# Design review: a nanobody against Immunity protein 50

One glutamate stands out on Immunity protein 50 from Actinomycetes: the starting nanobody's CDR2 surrounds it with asparagine, serine and arginine. The wider site mixes acidic side chains with tyrosines. All structures and binding effects described here come from computational prediction, not from experiment.

Target sequence: MTKNYPEFPDLTDVYLEDSYVLGISETPGTVVFSLDLVLTPGHPRYQTPPPDEQYCYAKAELVFAEVTGVRWPRRSDLTFTDATGEVDLGNIDTMVYRNDHYELTGDWGEVHIYTTQPPRLTFG

Starting nanobody: DVQLVESGGGLVQPGGSLRLSCAASGFISLLRTMGWFRQAPGKEREFIGSINVVSGRPFYAVSEKGRFTISRDNSKNTLYLQMNSLRPEDTAVYYCAALAPRRRGPGRYWGQGTLVTVSS

This is the structural model for those sequences.
């Protein structure tokens, strides 16, 4: 069974494609993406952006728990700097769930995260 | 360099529909996100929504309950804005943009704009 990321309850009202990855950490049983996360208007935390901005961003962690395996078919150390001087690793271009693992891609690479737990967002 | 040219604006009655187009040319292979803005007389420019050119997924900033639809034809490098159930408050100059989603302030590529007038 393949699920696209908006089918997960925590990710229904976000827009990962234009969100920015600030860091990726792995600890035993856990993978965490630190994000500057784009919220859509349906999200409970949504606020109208300032006049010169298009998106409502929120700092968040995308957490994968009870992880039994992590594979990196490719990985990059590239970083990017936006017009304000802030640094990021790029976006989350795709995120899908395939049977027993998540597949995420972006400028930082491709990671396969093996777990049966749904992804969770925590806001900081 | 990227050139964006909007078309399809005009006069329409309240309740009517209009489809705007934005043709992109030049160095378009590096575009990540395209979007629509509008600016009504005496108001600040308002973001309407965008579409990611890789995923094809749209984002809508304006909570107009499906009145506006953003789409893109990859074969023609053309962005569309379908506007339905138009109201006088939708009167504005509509701009196509190639977006840098995390940028603050100006720095996007812009079209010249196309005027939409909804007369009551």

Residues are numbered sequentially along each chain, not by an antibody scheme, and that glutamate is target Glu17. Each candidate is built from and compared with the parent sequence, the best design up to that point.

## 1. Val54Ile/Pro106Gly

Neither Val54 in the binder's CDR2 nor Pro106 in its CDR3 touches the target consistently. Replacing both is predicted to be advantageous, and the pair enters the parent sequence. Ile54 now rests against target Asp93, while Gly106 makes no lasting contact. Isoleucine's extra reach or a more flexible CDR3 could be responsible, but their effects cannot be separated.

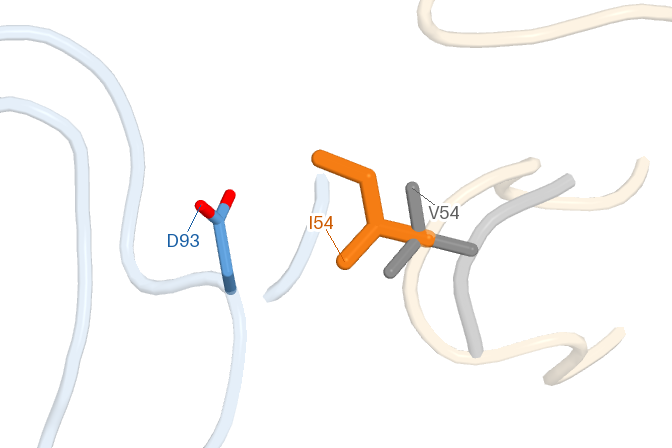
Val54Ile beside target Asp93, with the old side chain in gray, the new one in orange and the target in blue. Here and below, any dashes link polar atoms that lie close in one sampled model; some don't hold up in repeat predictions, and the text doesn't count them.

## 2. Leu99Arg

Binder Leu99, in CDR3, only grazes target Gln54. With arginine there, predicted binding is much weaker, and leucine stays. No reliable binding geometry emerges, so contacts cannot explain the loss, though an acidic target evidently does not favor added positive charge everywhere.

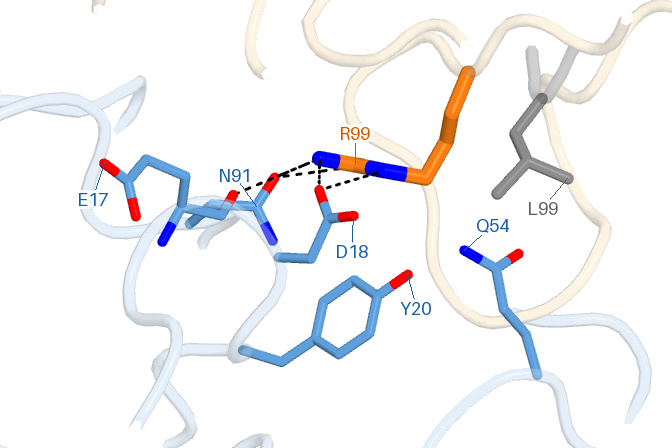
Leu99Arg with target Glu17, Asp18, Tyr20, Gln54 and Asn91.

## 3. Pro58Ile/Leu99Glu

Binder Pro58, in CDR2, brushes target Tyr15, and Leu99 lies at the edge of target Gln54. The pair is predicted to destabilize the complex severely and is dropped. The nanobody's placement becomes uncertain. Losing proline's rigidity or bringing a carboxylate toward an acidic surface might each contribute.

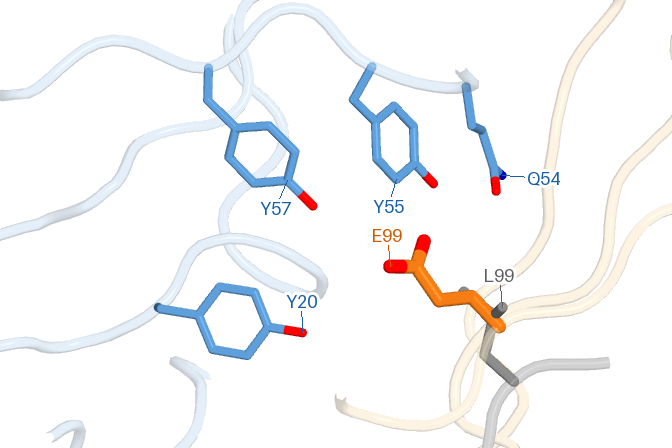
Leu99Glu with target Tyr20, Gln54, Tyr55 and Tyr57.

## 4. Thr33Asn/Arg57Val

In the binder's CDR1, Thr33 hydrogen-bonds to target Asp18. In CDR2, Arg57 forms a salt bridge with target Glu17, hydrogen-bonds to Tyr5, and lies against Pro6 and Tyr15. The modelled interface deteriorates sharply, leaving the parent sequence unchanged. There is no dependable pose to inspect. Valine lacks arginine's reach and charge, a plausible cause, but Asn33 may share the blame.

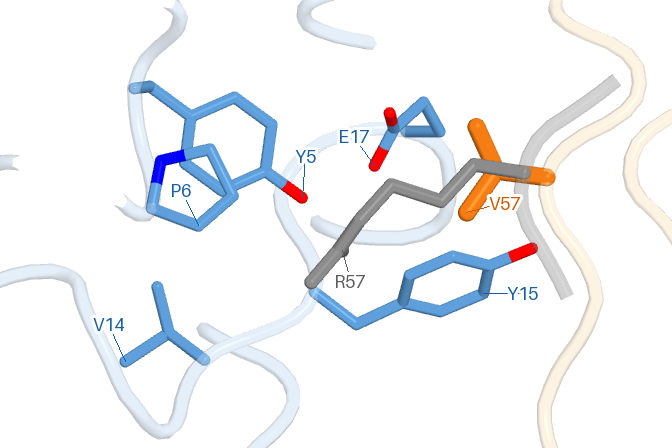
Arg57Val with target Tyr5, Pro6, Val14, Tyr15 and Glu17.

## 5. Arg108Asp

Binder Arg108, late in CDR3, hydrogen-bonds to target Gln54. Reversing its charge is predicted to stabilize the complex, and Asp108 is carried forward.

The aspartate has no persistent target partner, but other contacts change. Binder Phe37 now meets target Gln54, and binder Arg102 gains a salt bridge to target Asp36 and contact with Glu53. Binder Asn52 loses its hydrogen bond to target Asp18, and binder Arg103 leaves target Phe80. The benefit is probably indirect, arising from how CDR3 settles.

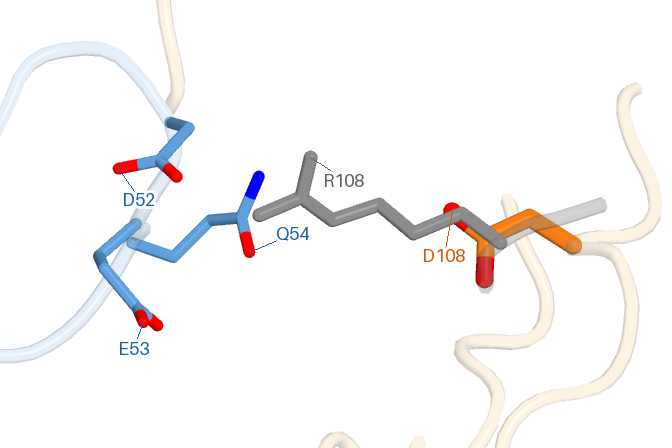
Arg108Asp with target Asp52, Glu53 and Gln54.

## 6. Thr33Ser

This substitution removes a methyl group from binder Thr33, the hydrogen-bond partner of target Asp18. It is predicted to be highly damaging and is not kept. Serine still bonds to Asp18, but the nanobody shifts, separating its Phe37 from target Gln54 and its Arg102 from target Asp36 and Glu53. Threonine's branched shape may help seat the binder in a way the hydroxyl alone cannot.

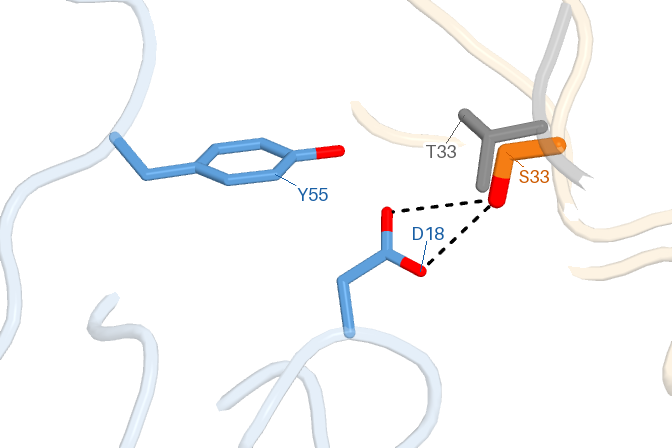
Thr33Ser with target Asp18 and Tyr55.

## 7. Leu99Arg

Arginine now replaces binder Leu99 in a parent sequence containing Asp108, where the leucine has no regular target contact. Predicted binding is far weaker, so Leu99 remains. Arg99 hydrogen-bonds to target Gln54 and leans on Tyr55, but binder Arg102 loses its salt bridges to target Asp36 and Glu53. A charged residue at 99 may disturb the arrangement of CDR3, which would also fit candidates 2 and 3.

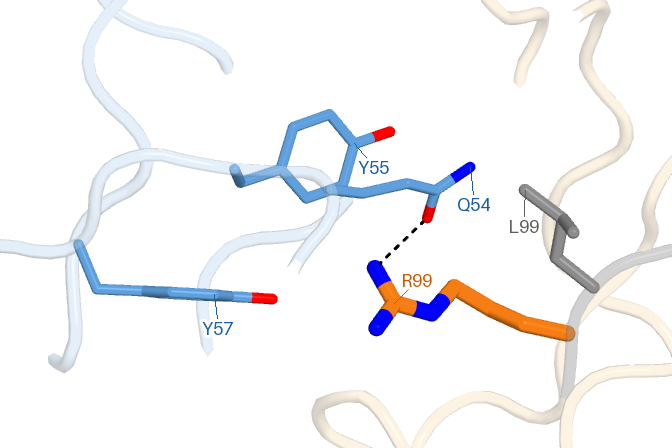
Leu99Arg with target Gln54, Tyr55 and Tyr57.

## 8. Thr33Ser/Arg102Tyr

Binder Thr33 bonds to target Asp18. Binder Arg102, in CDR3, pairs with target Asp36 and Glu53, rests on Tyr57, and hydrogen-bonds through its backbone to Tyr20. Together the substitutions are predicted to destabilize the complex, and the candidate is set aside.

Ser33 only skims target Asp18 and Gln54, Tyr102 hardly reaches target Ala83, and binder Phe37 parts from Gln54. Given candidate 6, serine could account for the loss, leaving tyrosine's own effect unclear.

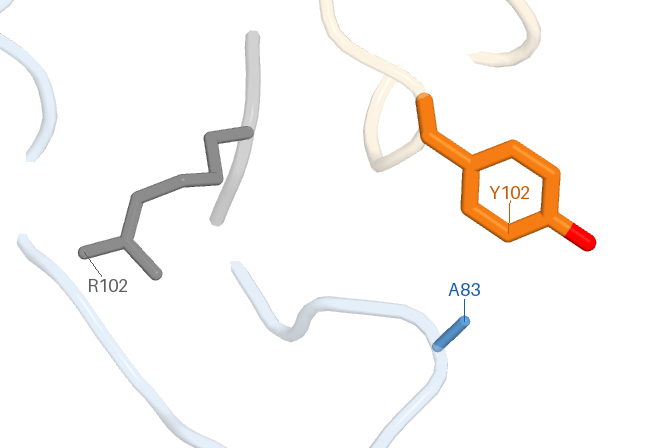
Arg102Tyr near target Ala83, with the old binder superimposed on the new pose.

## 9. Arg57Tyr

Binder Arg57 stretches across target Tyr5, Pro6 and Tyr15 and pairs with Glu17. The modelled interface deteriorates with tyrosine, so arginine is retained. Binder Tyr57 preserves the Pro6 contact and the backbone hydrogen bond to Tyr15, but loses the salt bridge and the bond to Tyr5. This patch seems to prefer a long cation that can lie along aromatic rings while reaching a carboxylate.

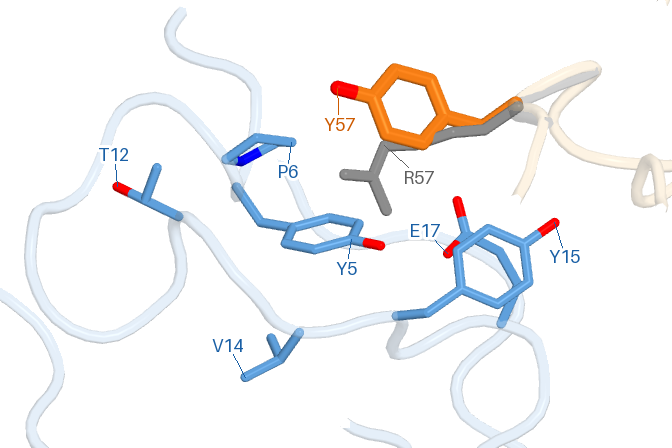
Arg57Tyr with target Tyr5, Pro6, Thr12, Val14, Tyr15 and Glu17.

## 10. Phe59Glu

Binder Phe59, in CDR2, nestles among target Tyr15, Thr40, Pro41 and Tyr55. Glutamate is predicted to be severely damaging and is discarded. The prediction settles on no trustworthy arrangement of the chains. Burying a charge in place of a nonpolar ring is the likely cost.

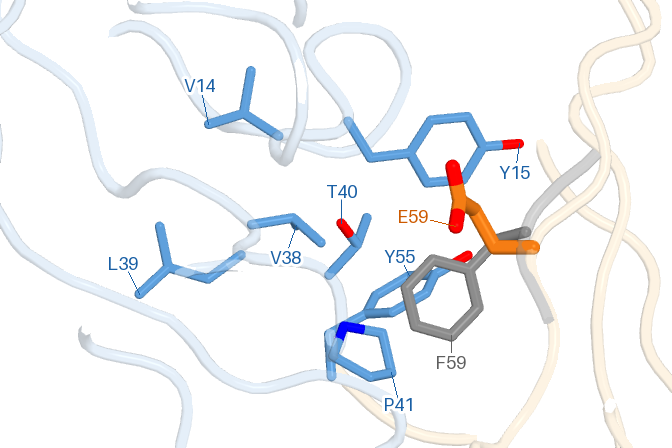
Phe59Glu with target Val14, Tyr15, Val38, Leu39, Thr40, Pro41 and Tyr55.

## 11. Phe59Met

Methionine replaces binder Phe59 in the same hollow between target Tyr15, Thr40, Pro41 and Tyr55. Predicted binding weakens greatly, and the parent sequence keeps phenylalanine. Met59 reaches the tyrosines and Thr40 but misses Pro41, and binder Phe37 loses target Gln54. Taken with the glutamate result, this suggests that the hollow needs a broad, rigid ring as well as hydrophobicity.

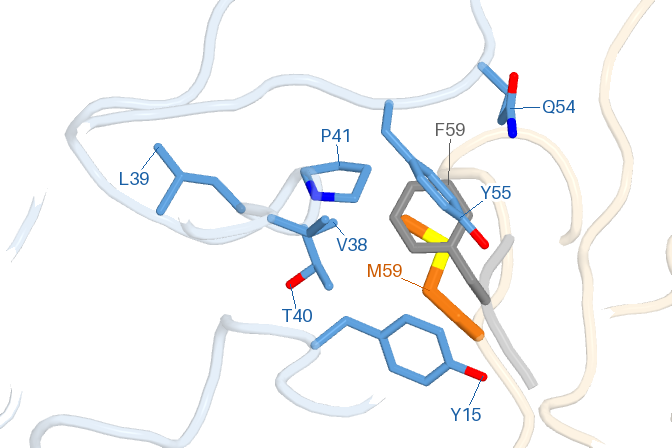
Phe59Met with target Tyr15, Val38, Leu39, Thr40, Pro41, Gln54 and Tyr55.

## 12. Pro58Thr/Arg102His

Binder Pro58 makes glancing contact with target Tyr15, while binder Arg102 engages target Tyr20, Asp36, Glu53 and Tyr57. A large destabilization of the complex is predicted, and neither substitution is adopted.

Thr58 stays marginal, but His102 sits elsewhere, against target Phe80 and hydrogen-bonded to Asp107. Binder Phe37 also loses target Gln54. A displaced CDR3 is a reasonable explanation, although removing the proline may matter too.

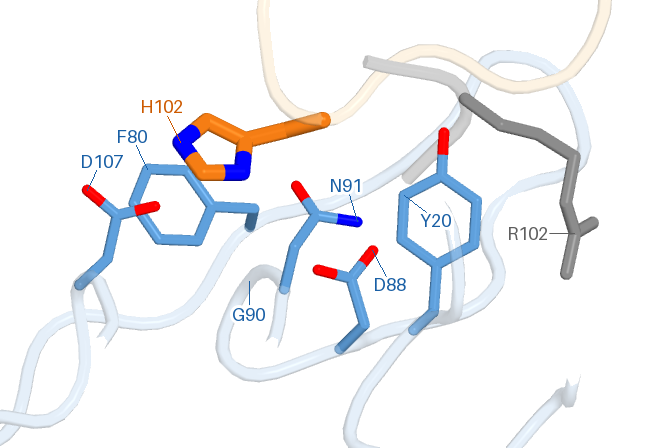
Arg102His with target Tyr20, Phe80, Asp88, Gly90, Asn91 and Asp107, the old binder overlaid on the new pose.

## 13. Arg102Tyr

Here binder Arg102 changes alone, giving up the charge that pairs with target Asp36 and Glu53. Predicted binding is stronger, and Tyr102 joins the parent sequence. It keeps the backbone hydrogen bond to target Tyr20 and fits against Tyr20, Glu53 and Tyr57. Aromatic packing appears to more than repay the lost salt bridges. Candidate 8 differs only by Ser33, which points to the serine as the liability there.

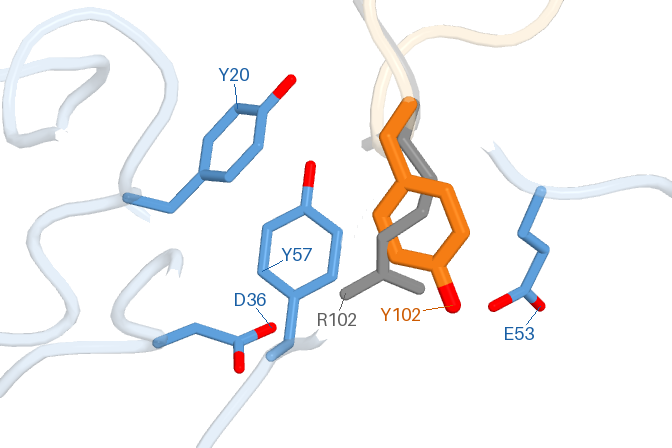
Arg102Tyr with target Tyr20, Asp36, Glu53 and Tyr57.

## 14. Tyr102Leu/Arg103Tyr

Binder Tyr102 lies against target Tyr20, Glu53 and Tyr57. Its neighbor Arg103 contacts target Tyr20 and forms salt bridges with Asp36, Asp82, Glu86 and Asp88. With both replaced, the modelled interface deteriorates drastically, and the parent sequence stands.

Leu102 moves to target Phe80, which binder Arg104 no longer touches, and Tyr103 retains only a backbone hydrogen bond to Tyr20. Removing the cation from the acidic cluster is probably costly, though neither substitution is tested alone.

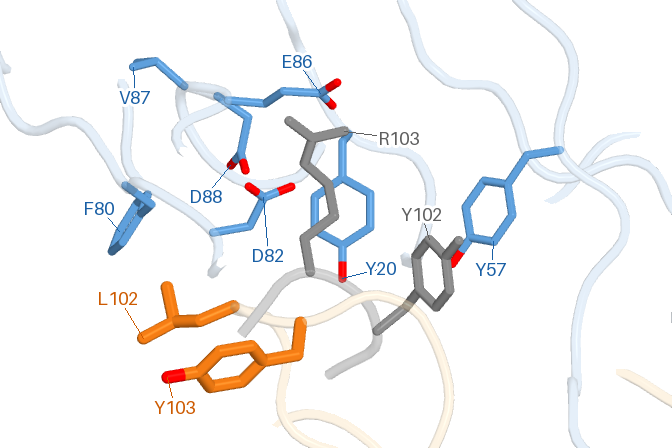
Tyr102Leu/Arg103Tyr with target Tyr20, Tyr57, Phe80, Asp82, Glu86, Val87 and Asp88.

## 15. Arg57Glu/Tyr102Val

Binder Arg57 pairs with target Glu17 and contacts Tyr5, Pro6, Tyr15 and the Val14 backbone. Binder Tyr102 sits among target Tyr20, Glu53 and Tyr57. The combination is predicted to be very damaging and is rejected. Its binding mode is too uncertain to assign contacts. Repulsion from Glu17 and lost aromatic packing are both plausible causes.

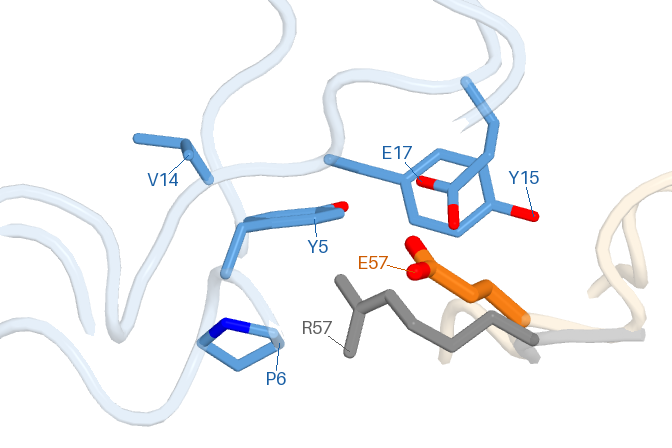
Arg57Glu with target Tyr5, Pro6, Val14, Tyr15 and Glu17, the variant superimposed on the earlier design's pose.

## The final design and what the target favors

Candidate 13 is the best overall, carrying Val54Ile/Arg102Tyr/Pro106Gly/Arg108Asp. Its predicted binding is much stronger than the starting nanobody's, and its interface is modelled with confidence.

Final sequence: DVQLVESGGGLVQPGGSLRLSCAASGFISLLRTMGWFRQAPGKEREFIGSINVISGRPFYAVSEKGRFTISRDNSKNTLYLQMNSLRPEDTAVYYCAALAPYRRGGGDYWGQGTLVTVSS

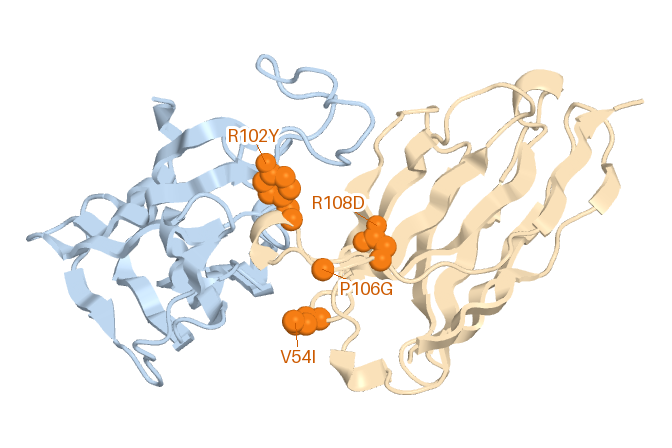
The final complex, with the target in pale blue, the binder in pale orange and side chains that differ from the start as orange spheres.

The predictions favor a binder that combines well-placed arginines with aromatic rings. In CDR2, that means arginine at 57 for target Glu17 and its neighboring tyrosines, and phenylalanine at 59 for the hollow around target Pro41. In CDR3, it means tyrosine at 102 against target Tyr20 and Tyr57, and probably arginine at 103 for the cluster of target Asp36, Asp82, Glu86 and Asp88.

In supporting roles, they favor threonine at binder position 33 opposite target Asp18, leucine at 99, and aspartate over arginine at 108. Binder Ile54 and Gly106 are supported only as a pair, and the case for keeping Pro58 rests on double substitutions.

The predictions disfavor charge at binder position 99, loss of the cation at 57 or the ring at 59, and even the small step to serine at 33. Positive charge appears useful where it meets a specific carboxylate, so the target's acidity alone is a poor reason to add more.